# An antibody Fv against a colicin transporter

Our target is an enterobacterial protein annotated as a colicin transporter, and the sequence may be just one domain of it. The site centres on a stretch that runs from a loop, through a short strand, into the start of a helix. An acidic helix and neighbouring strands complete the surface.

Here is the target: MKLSPKAAIEVCEEATRRGIFISVIEAGYWHNPGFQTDMHHRWDSKTRLEREGNFKKNNELAIENIDEDTSEGYTAFIITIVNI

And here is the starting Fv: VH: EVQLVESGGGLVQPDGSLRLSCAVSGYSITSYSIWNWIRQTPGKGLEWVASVYYNGSTDYNPSVKGRITISRDGSKNTFYLQMNSLRAEDTAVYYCAKNGRGPLYYALGVWGQGTLVTVSS VL: DIQLTQSPSSLSASVGDRVTITCRASKSITVKSIYSLNWYQQKPGRAPKLLIYALDDLQSGVPSRFSGSGSGTDFTLTISSLQPEDFATYYCQQTDSGITTFGQGTKVEIK

Predicted complex (target, then binder):
């Protein structure tokens, strides 16, 4: 699912409220037509935080990544989550 | 098990050309990964040369751009480094390497054994 | 491009010593949760071997005496109790915007 920066942050915040890990974020941008993913801007959750169950810290790092990519001009994101 | 094997190294004259091959087994080169050439000299250590992504896009070290082309052949599960206008500074051991998956996306987890390229007059 | 400078370039140590190697980036890479800062070990005549990925996660099969840490521009590889098989050259590496760079290496020699 392709998300605006604001929507992407809202997904991360909701994941935290539900105790769900954000697993992968891929940054890209919208263009006419369609969406273009940048192979250079992929974020993954850390192995240690997943093992410890620390979704709060993990999802804070996810939001920091979205904010950084947004400031660099990326306009859209694909987010993968892991239930439980 | 994923294995990478370089070939095509050897002695070449200045301004000459050479094509290196990296044969991949245990993983499809069109699957989700990044395929790299890394070279090494005693004076410069490890130096990344070029990458080709699973979607066919490429990145090059600015120091070699214009003289070197990375490419792949999915039917042979092999990727290549075409080197032209070779110079003494291109003398090195050339490794091919594969990035990992997930949190290993930016890490070079699998390496070949290396092939020596010598540029001499 | 982000340059990586390792320190020291070489060191001599004895088995059992604690060894610390630093890697300094020319600009901050702390904001990314992955940090894309990796460490490799290389023995003479051999290809590099991945030790640490994403700043501080151990690659499968790597002994727990190896650890990574750091933030901002300063990163560290630590070997808590040096073993005979640890005498090698160590490299840090990062990737930014598709451009990969390595530190110049740190050679760990027997005293």
């Amino acid at each position: 699912m392709k998300l605006s920066p604001k929507a992407a942050i809202e997904v991360c915040e909701e994941a935290t409220r539900r105790g769900i890990f954000i697993s992968v974020i891929e940054a890209g941008y919208w263009h006419n037509p369609g969406f273009q993913t940048d192979m250079h801007h992929r974020w993954d959750s850390k192995t240690r935080l997943e093992r410890e169950g620390n979704f709060k810290k993990n999802n804070e790092l996810a939001i920091e990544n979205i904010d950084e990519d947004t400031s660099e001009g990326y306009t859209a994101f694909i987010i993968t989550i892991v239930n439980i | 098990e994923v294995q990478l094997v370089e070939s095509g190294g050897g002695l070449v004259q200045p301004d000459g050309s050479l094509r290196l091959s990296c044969a991949v087994s245990g993983y499809s080169i069109t699957s989700y990964s990044i395929w790299n050439w890394i070279r090494q000299t005693p004076g410069k250590g490890l130096e990344w040369v070029a990458s080709v992504y699973y979607n066919g896009s490429t990145d090059y070290n600015p120091s070699v751009k214009g003289r070197i082309t990375i490419s792949r052949d999915g039917s042979k599960n092999t990727f290549y480094l075409q080197m032209n206008s070779l110079r003494a500074e291109d003398t090195a051991v050339y490794y091919c390497a594969k990035n990992g998956r997930g949190p290993l996306y930016y890490a070079l987890g699998v390496w070949g054994q290396g092939t020596l390229v010598t540029v001499s007059s | 491009d982000i340059q990586l400078t390792q320190s020291p370039s070489s060191l001599s140590a004895s088995v059992g010593d604690r060894v610390t190697i630093t890697c300094r980036a020319s600009k901050s890479i702390t904001v990314k949760s992955i940090y894309s800062l990796n460490w490799y070990q290389q023995k003479p005549g051999r290809a590099p071997k991945l030790l640490i990925y994403a700043l501080d996660d151990l690659q499968s099969g790597v002994p727990s005496r190896f650890s990574g840490s750091g933030s901002g521009t300063d990163f560290t590889l630590t070997i808590s109790s040096l073993q005979p098989e640890d005498f090698a050259t160590y490299y840090c590496q990062q990737t930014d915007s598709g451009i990969t760079t390595f530190g110049q290496g740190t050679k760990v020699e027997i005293k």

Nothing comes from the bench: every structure and outcome is a computed prediction. Numbering is sequential along each chain. I call antibody residues heavy or light, and residues without a chain name belong to the target. Each round adds mutations to the reference, our best design so far.

## Around K46 and the M39 loop

Round 1 tests light A54N/D57N, and the binder is predicted to underperform the reference. In CDR-L2, light A54 hydrogen-bonds to K46 through its backbone, while light D57 forms a salt bridge with K46 and rests against T47. The variant cannot be placed reliably. Asparagine keeps aspartate's shape without its charge, so the salt bridge is a likely casualty, but we cannot separate the two mutations.

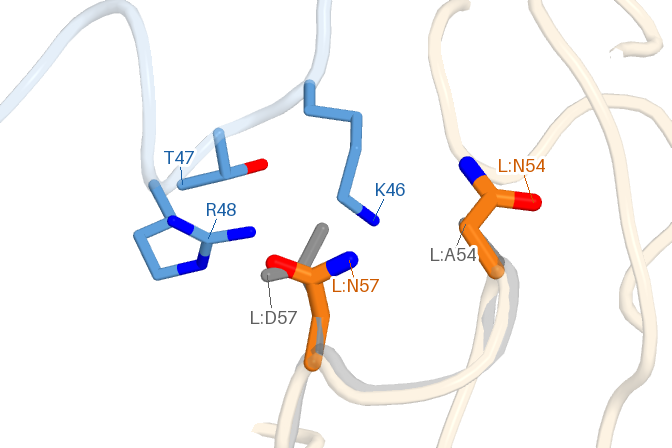
Light A54N/D57N laid onto the earlier design's pose near K46, T47 and R48, with old side chains gray, new ones orange and target residues blue. Each close-up shows one of several predicted models, with close polar atoms joined by dashes; some don't hold up in repeat predictions, and the text doesn't count them.

In round 2, heavy Y54R is neither a gain nor a loss in predicted binding. This CDR-H2 tyrosine lies against M39, whereas arginine finds no lasting partner. Heavy Y53 also loses its hydrogen bond to H40, and heavy P103 its contact with D44. These contacts seem dispensable here, and we keep the reference.

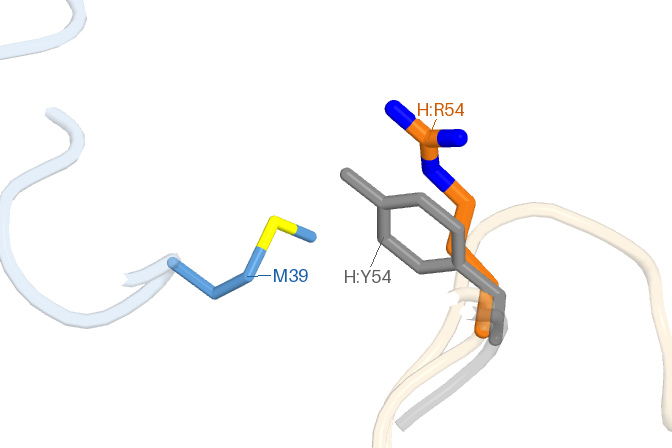
Heavy Y54R beside the target's M39.

Round 3 brings light G98H, and the predicted verdict is an impaired binder. This CDR-L3 glycine only grazes H40, and with histidine no dependable pose emerges. The loop may need glycine's flexibility or small size, though the contacts do not say.

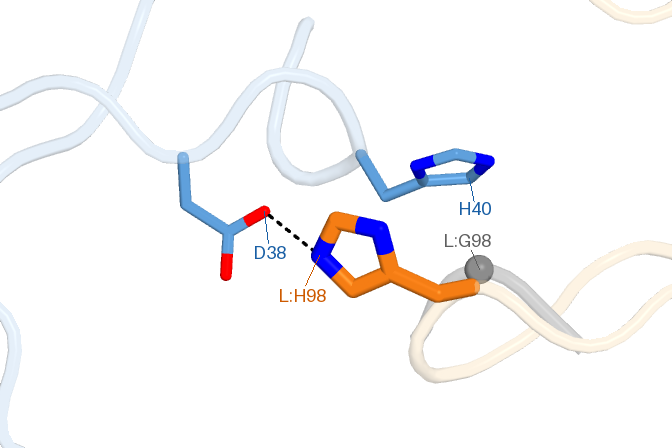
Light G98H near the target's D38 and H40.

## The charged contacts and CDR-L3

Round 4 tests heavy Y32E with light K32R, and the binder is predicted to outperform the reference. In CDR-H1, the tyrosine's hydrogen bond to R42 becomes a glutamate salt bridge. In CDR-L1, lysine lies against H41 and pairs with D69. Arginine keeps both contacts, and its broader charged group adds a hydrogen bond to H41 and a salt bridge with E72. The heavy Y53 bond to H40 and the heavy P103 contact with D44 drop out. Better charge matching is a plausible explanation, although neither mutation can claim it alone. Both enter the new reference.

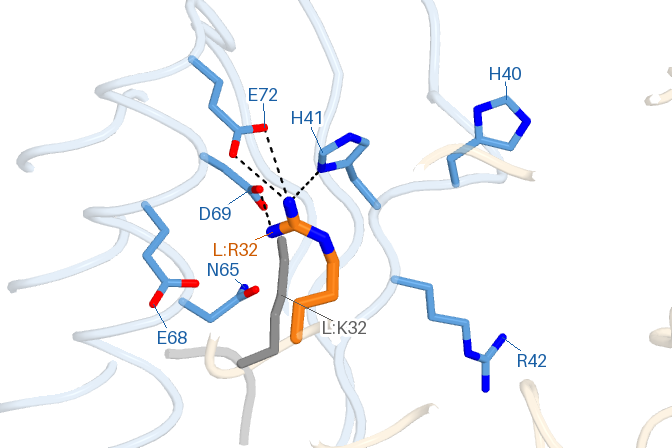
Light K32R among the target's H41, D69 and E72.

In round 5, light D56F is a step backward in predicted binding. This CDR-L2 aspartate forms salt bridges with both K46 and R48, and its backbone hydrogen-bonds to R48. With phenylalanine, the pose becomes uncertain. A bulky, uncharged ring probably cannot replace a carboxylate between two positive side chains.

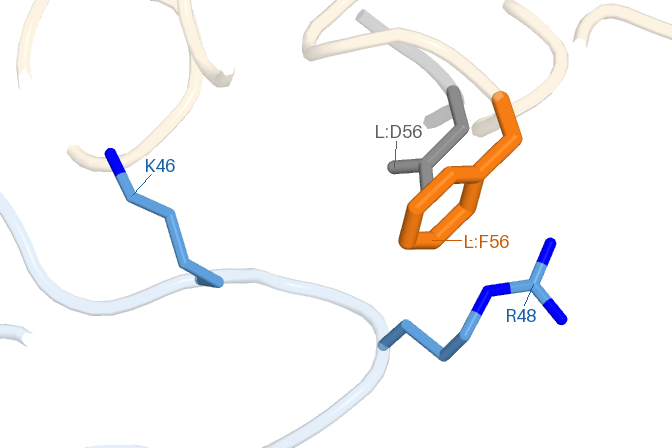
Light D56F facing the target's K46 and R48.

Round 6 is light S97T, and the verdict is a binder predicted to be about equivalent. Serine and threonine alike just brush H40 and H41 from CDR-L3. The extra methyl group apparently finds little to do, and serine stays.

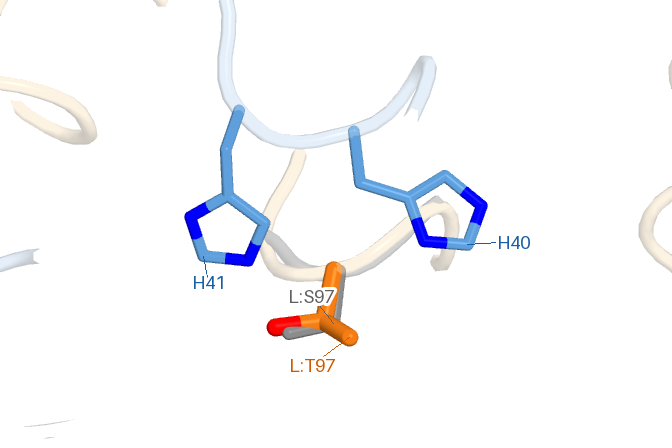
Light S97T next to the target's H40 and H41.

## The heavy-chain loops

Round 7 tests heavy Y54D/D59E, and the binder is predicted to fall far short of the reference. In CDR-H2, heavy Y54 covers M39, and heavy D59 both touches and hydrogen-bonds to H40. The variant has no trustworthy pose. Since arginine is tolerated at heavy 54, losing the ring alone seems an unlikely cause. The new negative charge could be responsible, as could a glutamate too long for the H40 bond, or both.

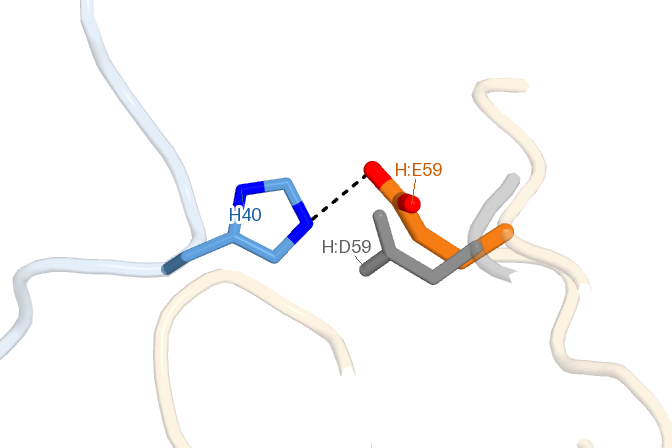
Heavy D59E beside the target's H40.

In round 8, heavy G102T leaves predicted binding about where it is. This CDR-H3 glycine skims R42 and D44, and threonine makes no consistent contact. A small side chain seems to be accommodated without contributing, so the reference stands.

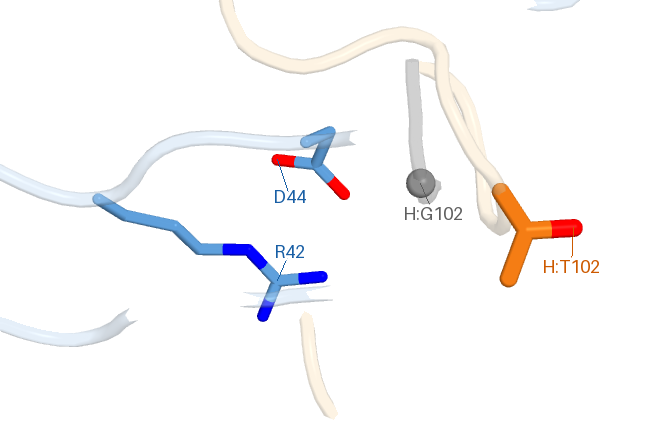
Heavy G102T near the target's R42 and D44.

Round 9 brings heavy N55Y/Y105D, and the prediction is an impaired binder. Heavy N55 sits against M39. Heavy Y105, in CDR-H3, hydrogen-bonds to the M39 backbone and lies along R42. We get no reliable pose for the variant. Aspartate might look attractive beside an arginine, but it lacks tyrosine's reach and flat face. The larger residue at heavy 55 could also crowd M39, so the cause remains open.

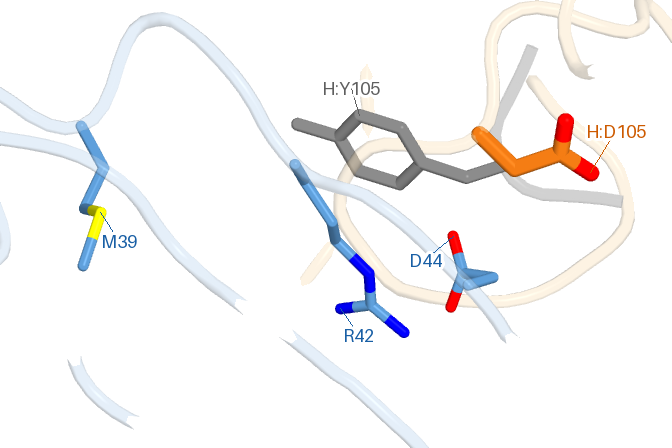
Heavy Y105D with the target's M39, R42 and D44.

## CDR-L1 and the surrounding loops

Round 10 tests light Y35L, and the binder is predicted to do better than the reference. The CDR-L1 tyrosine rests on W43 and K46, while leucine rests on W43 and D44. Light D57 also regains a contact with T47 seen in the starting design. The smaller hydrophobic side chain may fit the tryptophan better and let CDR-L2 settle closer. We carry leucine forward.

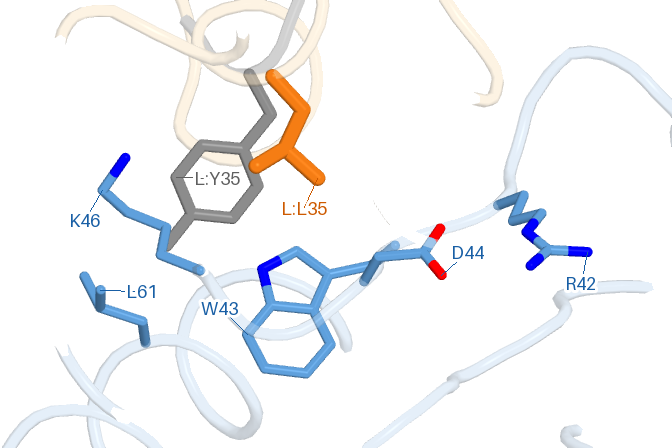
Light Y35L against the target's W43, D44 and K46.

In round 11, heavy Y54K with light V31F is a step backward in predicted binding. Lysine gives up the tyrosine's contact with M39. In CDR-L1, valine touches E64, whereas phenylalanine lies against E68 and hydrogen-bonds to it through the backbone. Heavy Y53 gains packing and a hydrogen bond with H40, but light L35 loses D44. Given the neutral result for arginine at heavy 54, we might suspect the bulky phenylalanine, though nothing isolates it.

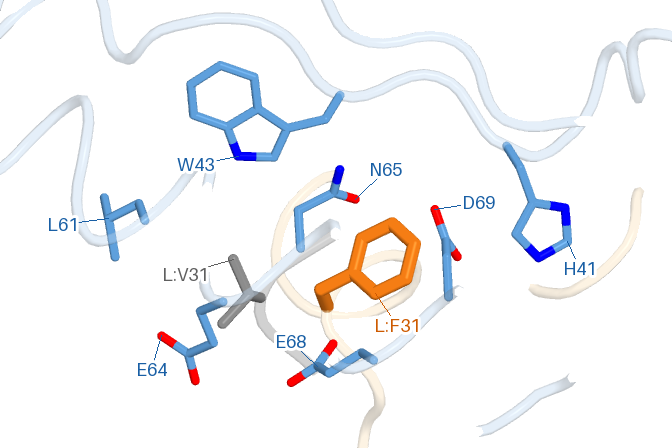
Light V31F beside the target's E64, N65 and E68.

Round 12 is heavy Y105V, and the predicted verdict is a severely impaired binder, with no dependable pose. Valine can neither reach the M39 backbone with a hydroxyl nor lay a ring along R42. This mutation comes alone, so it points directly to the tyrosine's importance, and it suggests that losing this residue also matters in round 9.

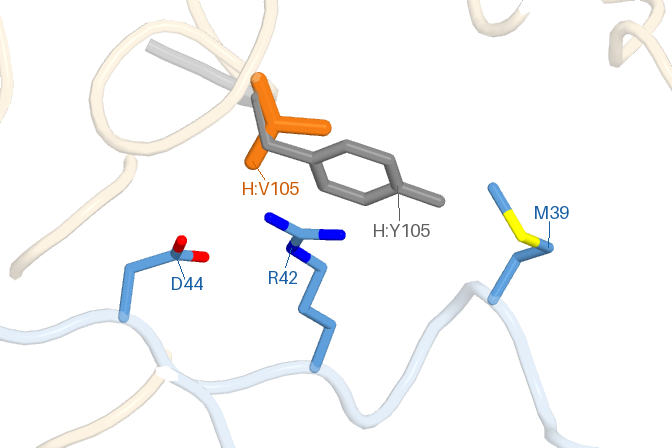
Heavy Y105V near the target's M39, R42 and D44.

Round 13 tests light V31L/D56S, and the binder is predicted to underperform the reference by a wide margin. Light V31 touches E64, and light D56 pairs with K46 and R48. The variant cannot be positioned with confidence. Serine is small and polar, yet like phenylalanine in round 5 it removes the negative charge. That shared loss is a likely cause, although leucine at light 31 may contribute.

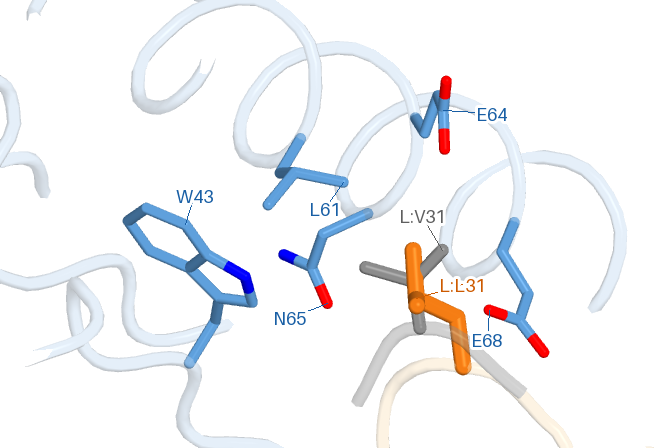
Light V31L near the target's W43, L61 and E64.

## The third loop of each chain

In round 14, heavy G102Y is an improvement in predicted binding. Where glycine only skims R42 and D44, tyrosine packs against S23, V24, D44 and V82 and hydrogen-bonds to S45 and E50. Heavy Y105 also gains a hydrogen bond from its backbone to D44. Recall that threonine changes little here. This patch seems to need a longer side chain, with a ring to cover the surface and a hydroxyl for the polar groups beyond. The variant becomes our reference.

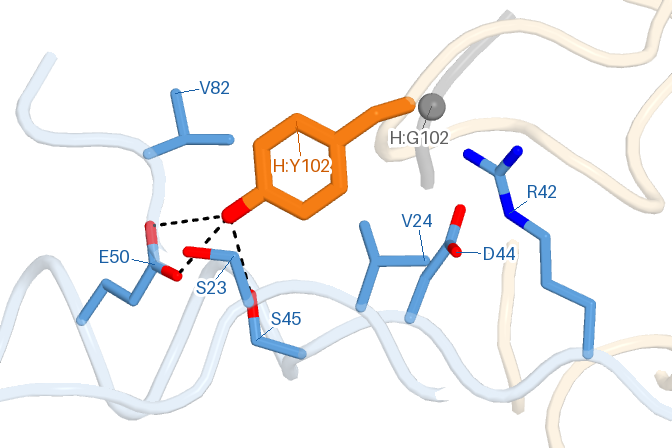
Heavy G102Y among the target's S23, V24, D44, S45, E50 and V82.

Round 15 brings heavy Y54S with light T95Y, and the verdict is a binder predicted to be weaker. Serine retains only a glancing contact with M39. In CDR-L3, threonine has no regular partner, and tyrosine reaches H40. Heavy Y53 also packs against H40, while light R32 loses its hydrogen bond to H41. The new contacts apparently do not repay the disturbance.

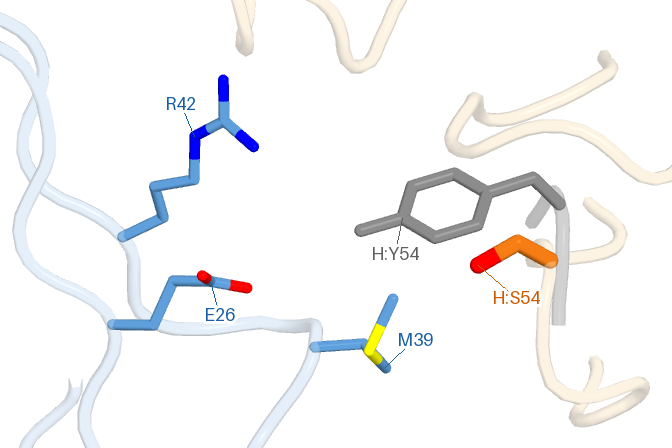
Heavy Y54S near the target's E26, M39 and R42.

Round 16 tests light T95Y alone, and the binder is again predicted to underperform the reference. Where threonine makes no steady contact, the ring now merely brushes M39 and H40, and heavy E32 gains some packing on R42. These contacts do not explain the decline. Still, this mutation is unfavorable by itself, so we need not blame the serine for round 15.

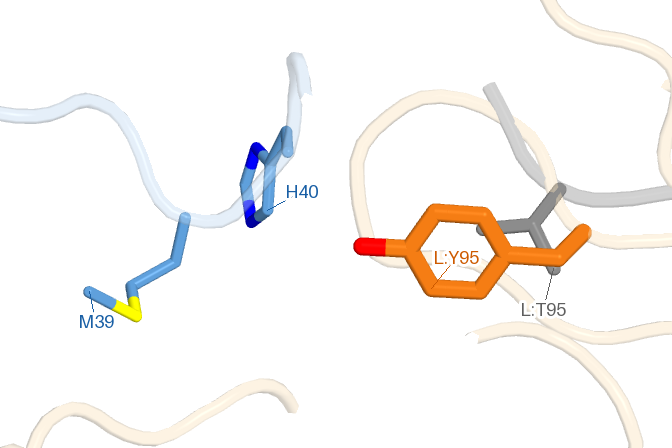
Light T95Y near the target's M39 and H40.

## What the target asks of a binder

The best design is the one from round 14, carrying heavy Y32E/G102Y and light K32R/Y35L. It is predicted to bind far better than the starting Fv, with moderate confidence in the modelled interface.

Here is its sequence: VH: EVQLVESGGGLVQPDGSLRLSCAVSGYSITSESIWNWIRQTPGKGLEWVASVYYNGSTDYNPSVKGRITISRDGSKNTFYLQMNSLRAEDTAVYYCAKNGRYPLYYALGVWGQGTLVTVSS VL: DIQLTQSPSSLSASVGDRVTITCRASKSITVRSILSLNWYQQKPGRAPKLLIYALDDLQSGVPSRFSGSGSGTDFTLTISSLQPEDFATYYCQQTDSGITTFGQGTKVEIK

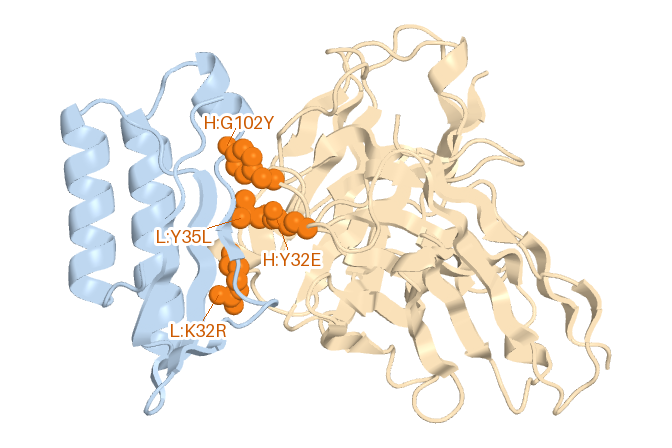
The whole final complex, with the target pale blue, the binder pale orange and side chains that differ from the start as orange spheres.

The predictions favor tyrosines in CDR-H3. Heavy Y102 covers the patch around V24 and V82, and heavy Y105 spans the M39 backbone and R42. Heavy Y106, never mutated here, hydrogen-bonds to the backbone of H40 and R42. Beside them, leucine is preferred to tyrosine at light 35, against W43.

Around that core, the predictions favor complementary charges. The clearest case is aspartate at light 56, facing K46 and R48. The others are supported only by paired mutations: aspartate at light 57 for K46, glutamate at heavy 32 for R42, and arginine at light 32 for D69 and E72. Heavy D59, with its hydrogen bond to H40, is also prudent to keep.

Heavy 54 tolerates arginine and light 97 tolerates threonine, with no predicted gain. What the predictions argue against is removing the CDR-L2 acids, shortening heavy Y105, or putting bulky rings at light 95 and 98, and possibly at light 31.